The starting design was a 117-residue nanobody that sat against the β-strands of a Bacillaceae N-acetylglutamate synthase, or possibly one domain of it. Every structure described here was predicted, and every binding outcome was inferred from those structures rather than measured.

Target sequence: MNYNGRTFVSVQNTDNGEVSSKTFFQYKQEGNIISAAYGGGEIIQGTLIGIVNEDGSLEFRYNHVNNKNEIRGGKCHSKPEILQDGRIRLYENWQWQDDEGTEGHSIIEEVKE

Starting design: EVQLVESGGGLVQPGRSLTLSCAASGFTSSPDYMGWYRQAPGKQRELVAAIFFGGINYADSVKGRFTISRDNAKNSIYLQMNSLRPEDTALYYCAALSADEGGIRYWGQGTQVTVSS

In silico complex, binder last:
Amino acid sequence: MNYNGRTFVSVQNTDNGEVSSKTFFQYKQEGNIISAAYGGGEIIQGTLIGIVNEDGSLEFRYNHVNNKNEIRGGKCHSKPEILQDGRIRLYENWQWQDDEGTEGHSIIEEVKE
Amino acid sequence: EVQLVESGGGLVQPGRSLTLSCAASGFTSSPDYMGWYRQAPGKQRELVAAIFFGGINYADSVKGRFTISRDNAKNSIYLQMNSLRPEDTALYYCAALSADEGGIRYWGQGTQVTVSS
């Protein structure tokens, strides 16, 4: 699974998340190392770094500044699905770095043309 | 209607420079993401450079040689291509994404860059 150069948009998130349908992710991959920049909606600017597992899944840490000038971050595990048109969909299980260990789920998909 | 119009392509010798321009029109608000892609004959279209919210992303093959920039007042992006190589020969496309339209990517018609002696 190669994520390099792919652009994603959020299509679904739990209410406790800050990523929305206005949030875009630009992924880069070097070997098994994944990184991305993201933003849009409630998010001013974000970045993530992590690894691509042999089954194509992702494990990463993320951080962003939201529109309330708060720094938010956590960890995420993503599972890929190849859609019928060849786009990648990522099923994401994320957890805030907060006292409660707040968890959520989201789906991001490669942007359509 | 949304339009992306590329210009600045041409035939140049190896080692020379070109600047590509892309003017965006018809968007209700400035696009959230703008970038350059290229497609050589028989190859898949690839990202060259993009500007969005948190930064700029370059393909590894062009780092240090190409520079993307954006002029928000003119709703335009530019690609400064230095130290051009025959491998840079391709049809170069401007692309933009708008969140207000469901994250749909819009494409220009492309401008040809040919690097040959």

Residues are numbered sequentially along each chain, not by an antibody scheme. In CDR1, Asp32 rested on target Phe24, and Tyr33 met target Thr7 and Gln26. In CDR2, Phe52 covered target Gln26 and Ala37, while Phe53 lay over target Gly39 and Gly40. CDR3 stretched from target Lys22 and Phe24 to the target's C-terminal Val111, Lys112 and Glu113, and framework Asp60 formed a salt bridge with target Lys28. Each step mutated the current lead, initially this design.

In the first step, predicted binding worsened with glycine 54 to leucine. This CDR2 glycine had only grazed target Ala37 and Gln45, and the variant could not be placed reliably. The loop may have needed glycine's small size or backbone freedom.

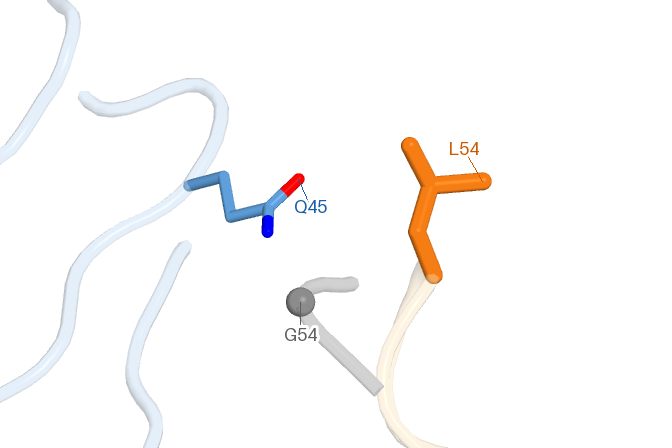
Glycine 54 to leucine, overlaid on the earlier pose near target Gln45, with the old residue gray, the new orange and the target blue. These views use one predicted model apiece and draw its polar contacts as dashes; the text counts only contacts that most of the models share.

The alanine 99 to glutamate variant's predicted affinity decreased. This CDR3 alanine had nestled against target Lys22 and Phe24. Although glutamate could in principle pair with the lysine, no dependable pose emerged, suggesting that a long, charged side chain fitted poorly beside the ring.

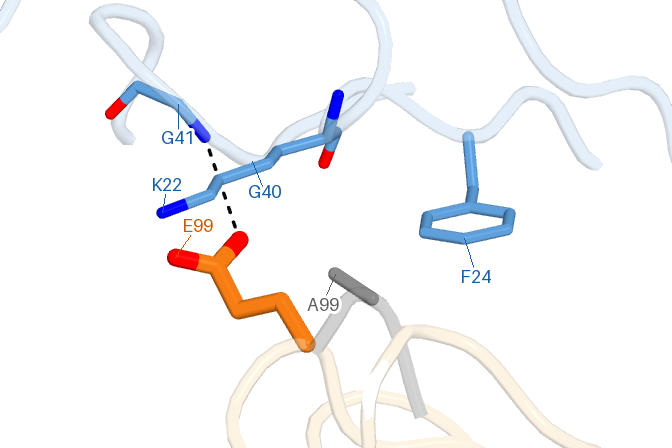
Alanine 99 to glutamate, with target Lys22, Phe24, Gly40 and Gly41.

With glycine 54 to threonine and alanine 99 to isoleucine, computed affinity appeared far lower than that of the current lead. The binding pose was again uncertain. Both mutations put β-branched side chains where small residues had approached the target, so crowding was plausible at either site.

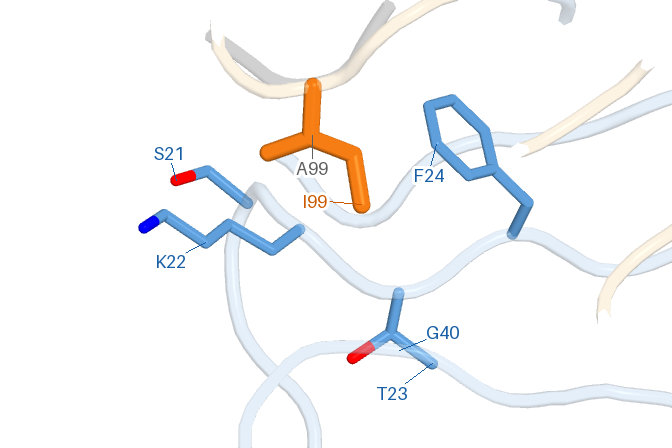
Alanine 99 to isoleucine, overlaid on the earlier pose, with target Ser21 to Phe24 and Gly40.

Relative to the current lead, glycine 55 to isoleucine with asparagine 57 to aspartate made the modelled interaction stronger. Position 55, previously without a stable contact, now packed against target Tyr38 and Gln45. Asp57 kept the asparagine's contact with target Gln26 and added a salt bridge to target Lys28, while in CDR3 Asp100 paired with target Lys22. Added nonpolar surface and complementary charge may both have helped, and the two mutations were carried forward together.

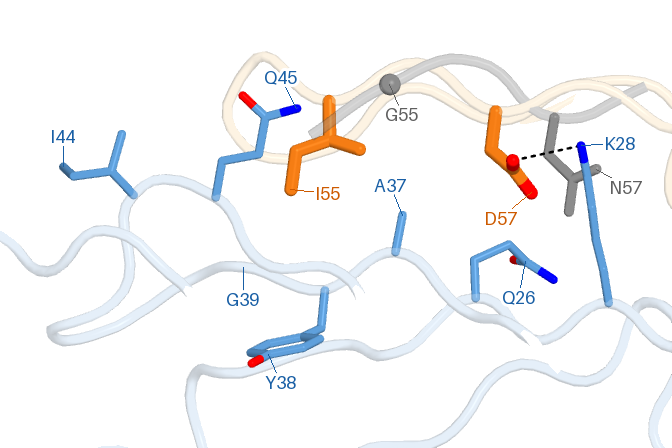
Glycine 55 to isoleucine and asparagine 57 to aspartate, with target Gln26, Lys28, Tyr38 and Gln45.

Predicted binding worsened with phenylalanine 53 to isoleucine and glycine 103 to aspartate. The ring had covered target Phe24, Gly39 and Gly40, whereas isoleucine met target Tyr38, Gly39 and Gln45. In CDR3, Asp103 gained packing against target Val9 and a backbone hydrogen bond to target Lys112. Losing the flat ring may have outweighed these gains, though the effects were not separated.

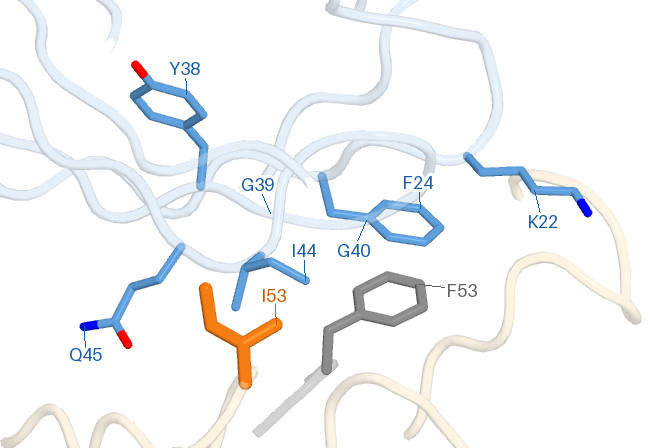
Phenylalanine 53 to isoleucine, with target Phe24, Tyr38, Gly39, Gly40 and Gln45.

The arginine 105 to asparagine variant's computed affinity decreased sharply. This CDR3 arginine had lain against target Val111, bonded backbone to backbone with target Lys112 and formed a salt bridge with target Glu113. Asparagine has neither its reach nor its charge, which might explain why the variant had no convincing placement.

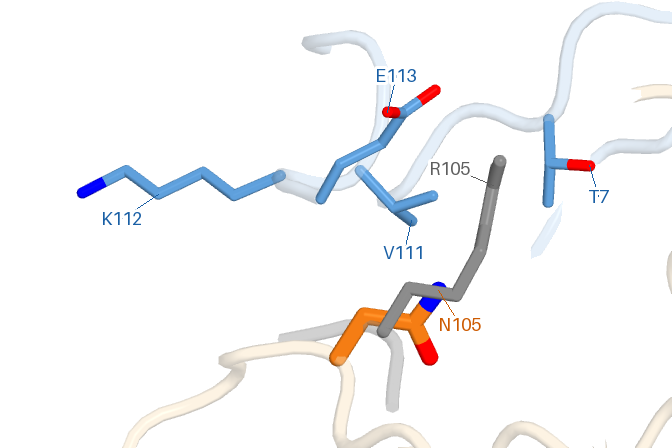
Arginine 105 to asparagine, with target Thr7, Val111, Lys112 and Glu113.

With glycine 103 to alanine, predicted affinity appeared higher than that of the current lead. Glycine had only brushed the target's C-terminal segment, but alanine packed against target Val9 and Phe24 and made a backbone hydrogen bond to target Lys112. The methyl group probably filled a small hydrophobic gap and steadied the loop. This mutation was kept.

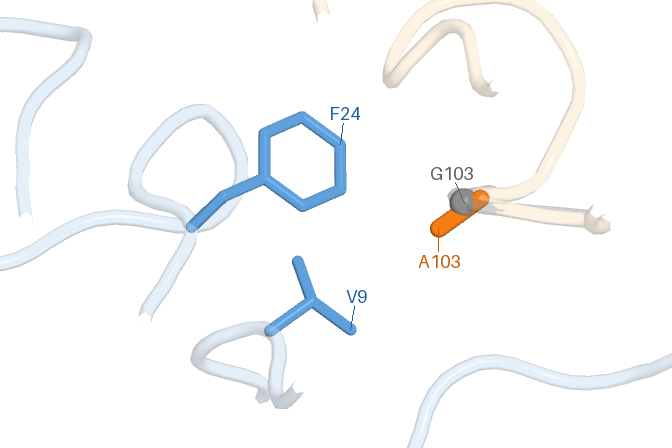
Glycine 103 to alanine, with target Val9 and Phe24.

Relative to the new lead, aspartate 32 to valine made the modelled interaction much weaker. Either residue touched target Phe24, but neighbouring Tyr33 lost its packing against target Thr7 and its hydrogen bond to target Gln26. Valine, though a natural partner for an aromatic ring, may have shifted CDR1.

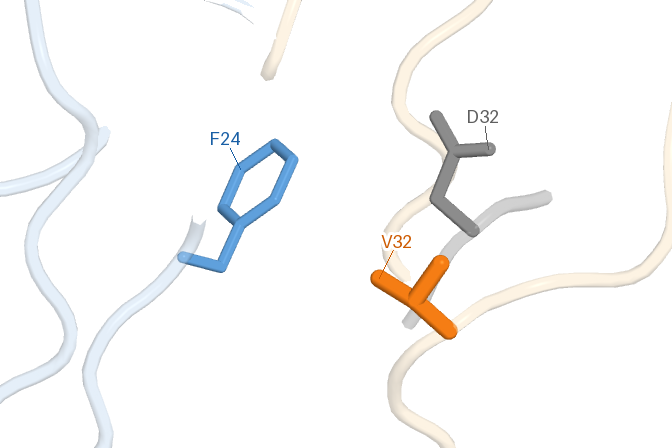
Aspartate 32 to valine, with target Phe24.

With phenylalanine 52 to valine and tyrosine 58 to histidine, predicted binding worsened greatly. Phe52 had spanned target Phe24, Gln26, Ala37 and Tyr38, of which valine reached only Gln26. His58, also in CDR2, preserved the backbone hydrogen bond to target Lys28. The lost packing offered an explanation, but a cost from histidine could not be excluded.

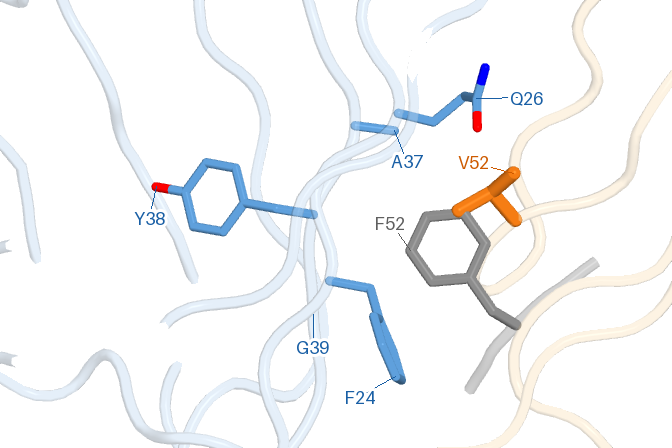
Phenylalanine 52 to valine, with target Phe24, Gln26, Ala37 and Tyr38.

The isoleucine 55 to serine variant's expected affinity decreased. Packing against target Tyr38 and Gln45 gave way to glancing contact with target Ala37 and Gln45. Because Asp57 was still present, this suggested that the isoleucine's nonpolar bulk contributed in its own right.

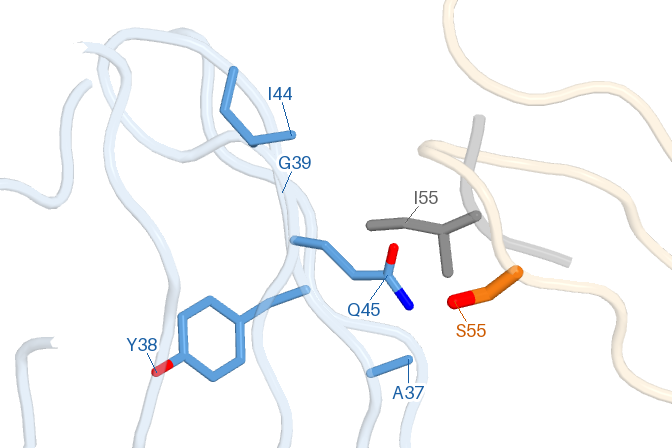
Isoleucine 55 to serine, with target Ala37, Tyr38 and Gln45.

With isoleucine 55 to aspartate and isoleucine 104 to valine, computed affinity seemed far below that of the current lead. Asp55 exchanged the isoleucine's packing for a salt bridge with target Lys28, a charge that binder Asp57 and Asp60 had already served. In CDR3, the shorter Val104 still touched target Lys112 but no longer target Glu113. The new ion pair apparently could not repay the combined losses.

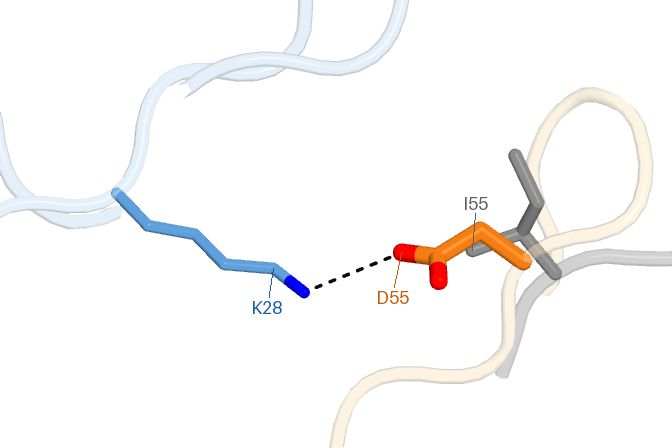
Isoleucine 55 to aspartate, with target Lys28 and the old binder overlaid on the new pose.

Aspartate 100 to serine made the predicted interaction neither stronger nor weaker. The salt bridge to target Lys22 disappeared, and serine found no lasting partner. That bridge was probably worth little, as is common for ion pairs open to water. The current lead retained Asp100.

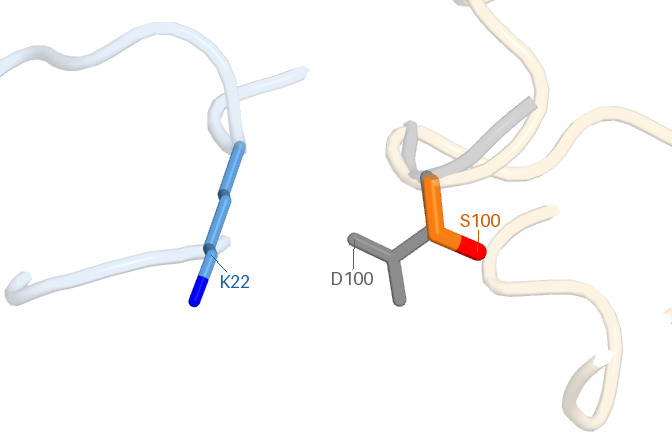
Aspartate 100 to serine, with target Lys22.

With alanine 99 to leucine and arginine 105 to leucine, modelled binding worsened severely. Leu99 still met target Lys22 and Phe24, but binder Ala103 lost its packing against target Val9 and Phe24. Leu105 kept the contacts with target Val111 and Lys112 while giving up a hydrogen bond to target Thr7 and the salt bridge to target Glu113. Either a displaced loop or the missing polar contacts could have been responsible.

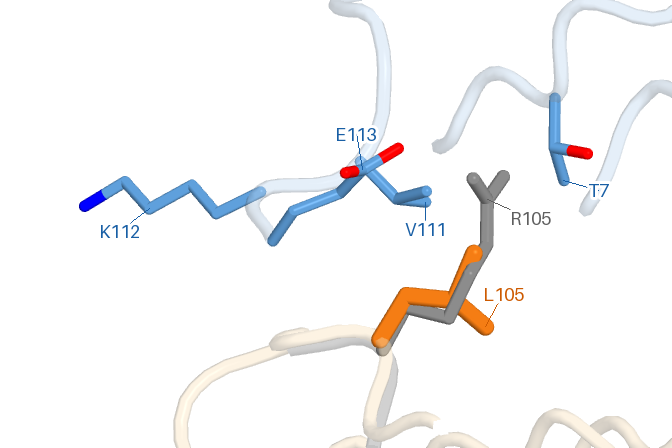
Arginine 105 to leucine, with target Thr7, Val111, Lys112 and Glu113.

The phenylalanine 52 to tyrosine variant's predicted affinity decreased. Tyrosine retained target Gln26 but lost target Phe24, Ala37 and Tyr38, and binder Tyr33 lost its hydrogen bond to target Gln26. The site seemed to suit a plain phenyl ring, with little tolerance for an added hydroxyl.

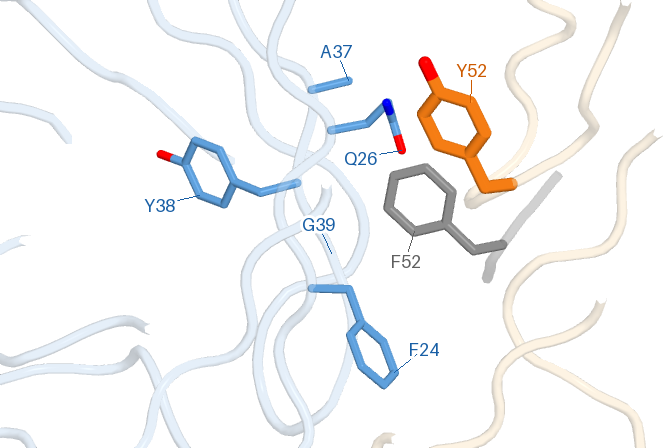
Phenylalanine 52 to tyrosine, with target Phe24, Gln26, Ala37 and Tyr38.

With tyrosine 33 to serine and phenylalanine 53 to asparagine, computed affinity appeared lower than that of the current lead. Serine did not reproduce the tyrosine's hydrogen bonds to target Thr7 and Gln26. Asn53 bonded to the backbone of target Gly39 but surrendered the ring's packing. Both mutations removed aromatic surface, and their shares of the loss remained unresolved.

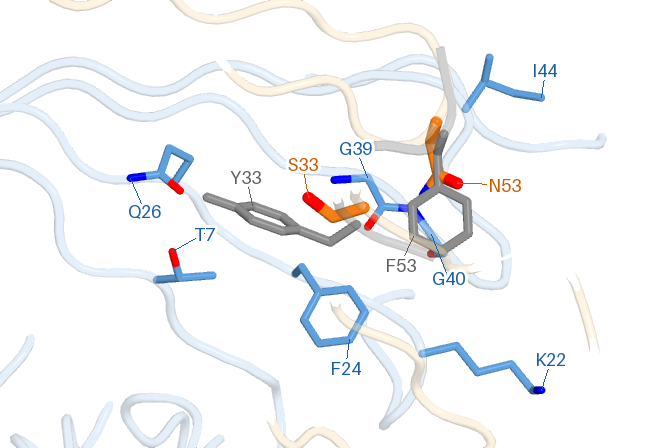
Tyrosine 33 to serine and phenylalanine 53 to asparagine, with target Thr7, Phe24, Gln26 and Gly39.

Relative to the current lead, tyrosine 58 to tryptophan made the predicted interaction weaker. The backbone hydrogen bond to target Lys28 persisted, although binder Tyr33 stopped packing against target Thr7. The contacts at position 58 did not explain the result.

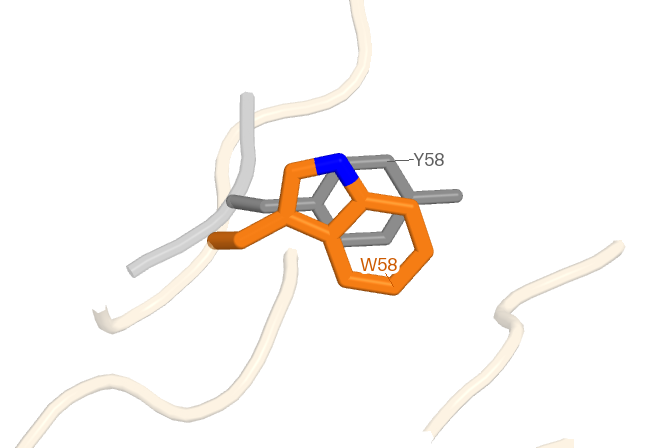
Tyrosine 58 to tryptophan, with no target residue near enough to be drawn.

Predicted binding worsened greatly with arginine 105 to glutamate. Contacts with target Val111 and Lys112 survived, but those with target Thr7 and Glu113 did not. Repulsion from that glutamate may have contributed, yet neutral asparagine had also fared badly, pointing to the loss of arginine's long, positive side chain as the common cause.

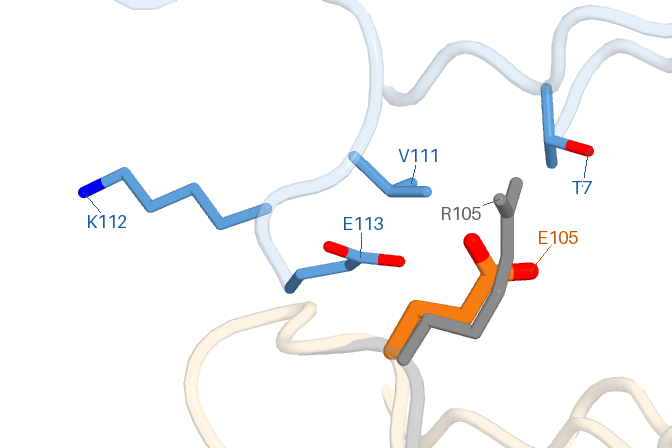
Arginine 105 to glutamate, with target Thr7, Val111, Lys112 and Glu113.

For the variant combining alanine 50 to asparagine with aspartate 57 to tryptophan, computed affinity fell steeply. Both CDR2 positions had lain beside target Gln26, Ala50 only just in contact, and no trustworthy pose remained. Crowding was a possible cause, as was removing the charge that had paired with target Lys28.

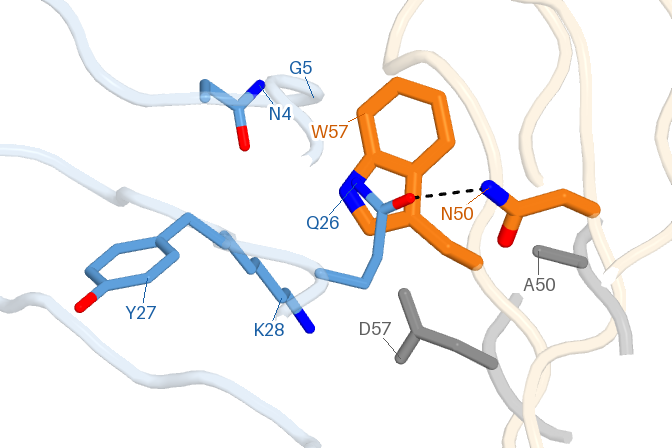
Alanine 50 to asparagine and aspartate 57 to tryptophan, with target Gln26, Tyr27 and Lys28.

With phenylalanine 53 to tyrosine, predicted affinity appeared higher than that of the current lead. The ring stayed over target Phe24, Gly39 and Gly40 and gained a hydrogen bond to the backbone of target Lys22. That bond, presumably through the hydroxyl, seemed to outweigh the lost contact between binder Ile55 and target Tyr38. The mutation was retained.

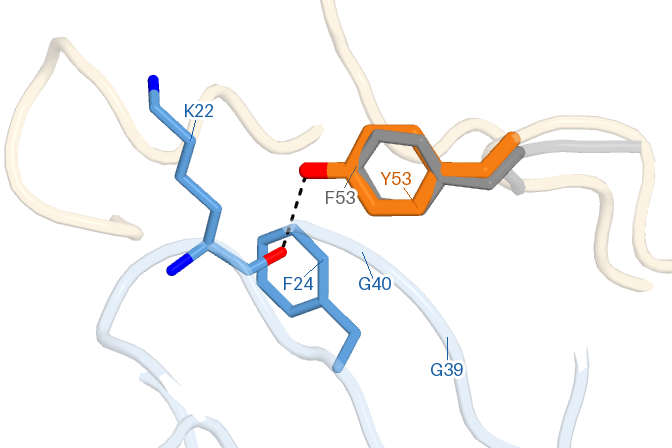
Phenylalanine 53 to tyrosine, with target Lys22, Phe24, Gly39 and Gly40.

The best-ranked design of the series thus carried Tyr53, Ile55, Asp57 and Ala103. Its interface was modelled with confidence, and its predicted binding was far better than that of the starting design.

Final design: EVQLVESGGGLVQPGRSLTLSCAASGFTSSPDYMGWYRQAPGKQRELVAAIFYGIIDYADSVKGRFTISRDNAKNSIYLQMNSLRPEDTALYYCAALSADEGAIRYWGQGTQVTVSS

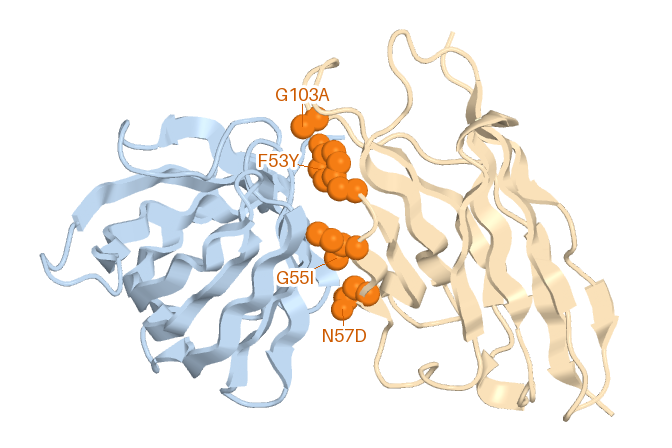
The final complex, with the target pale blue, the binder pale orange and side chains that differ from the start as orange spheres.

Overall, the predictions favoured a binder that covered the strands around target Phe24 and Gln26 with aromatic rings: a hydrogen-bonding tyrosine at 33, phenylalanine at 52, and tyrosine at 53 lying over the target's glycines. They preferred nonpolar bulk at 55, alanine at 99 and 103, and glycine at 54. The favoured charges were aspartate at 57, facing target Lys28, and especially arginine at 105, facing target Glu113, whereas the charge at 100 was dispensable.

The predictions disfavoured replacing binder Arg105, enlarging positions 54 or 99, altering the ring at 52, and putting a small polar residue at 55, valine at 32 or tryptophan at 58. The variants expected to bind better added packing or a polar partner while leaving the existing aromatic contacts largely intact.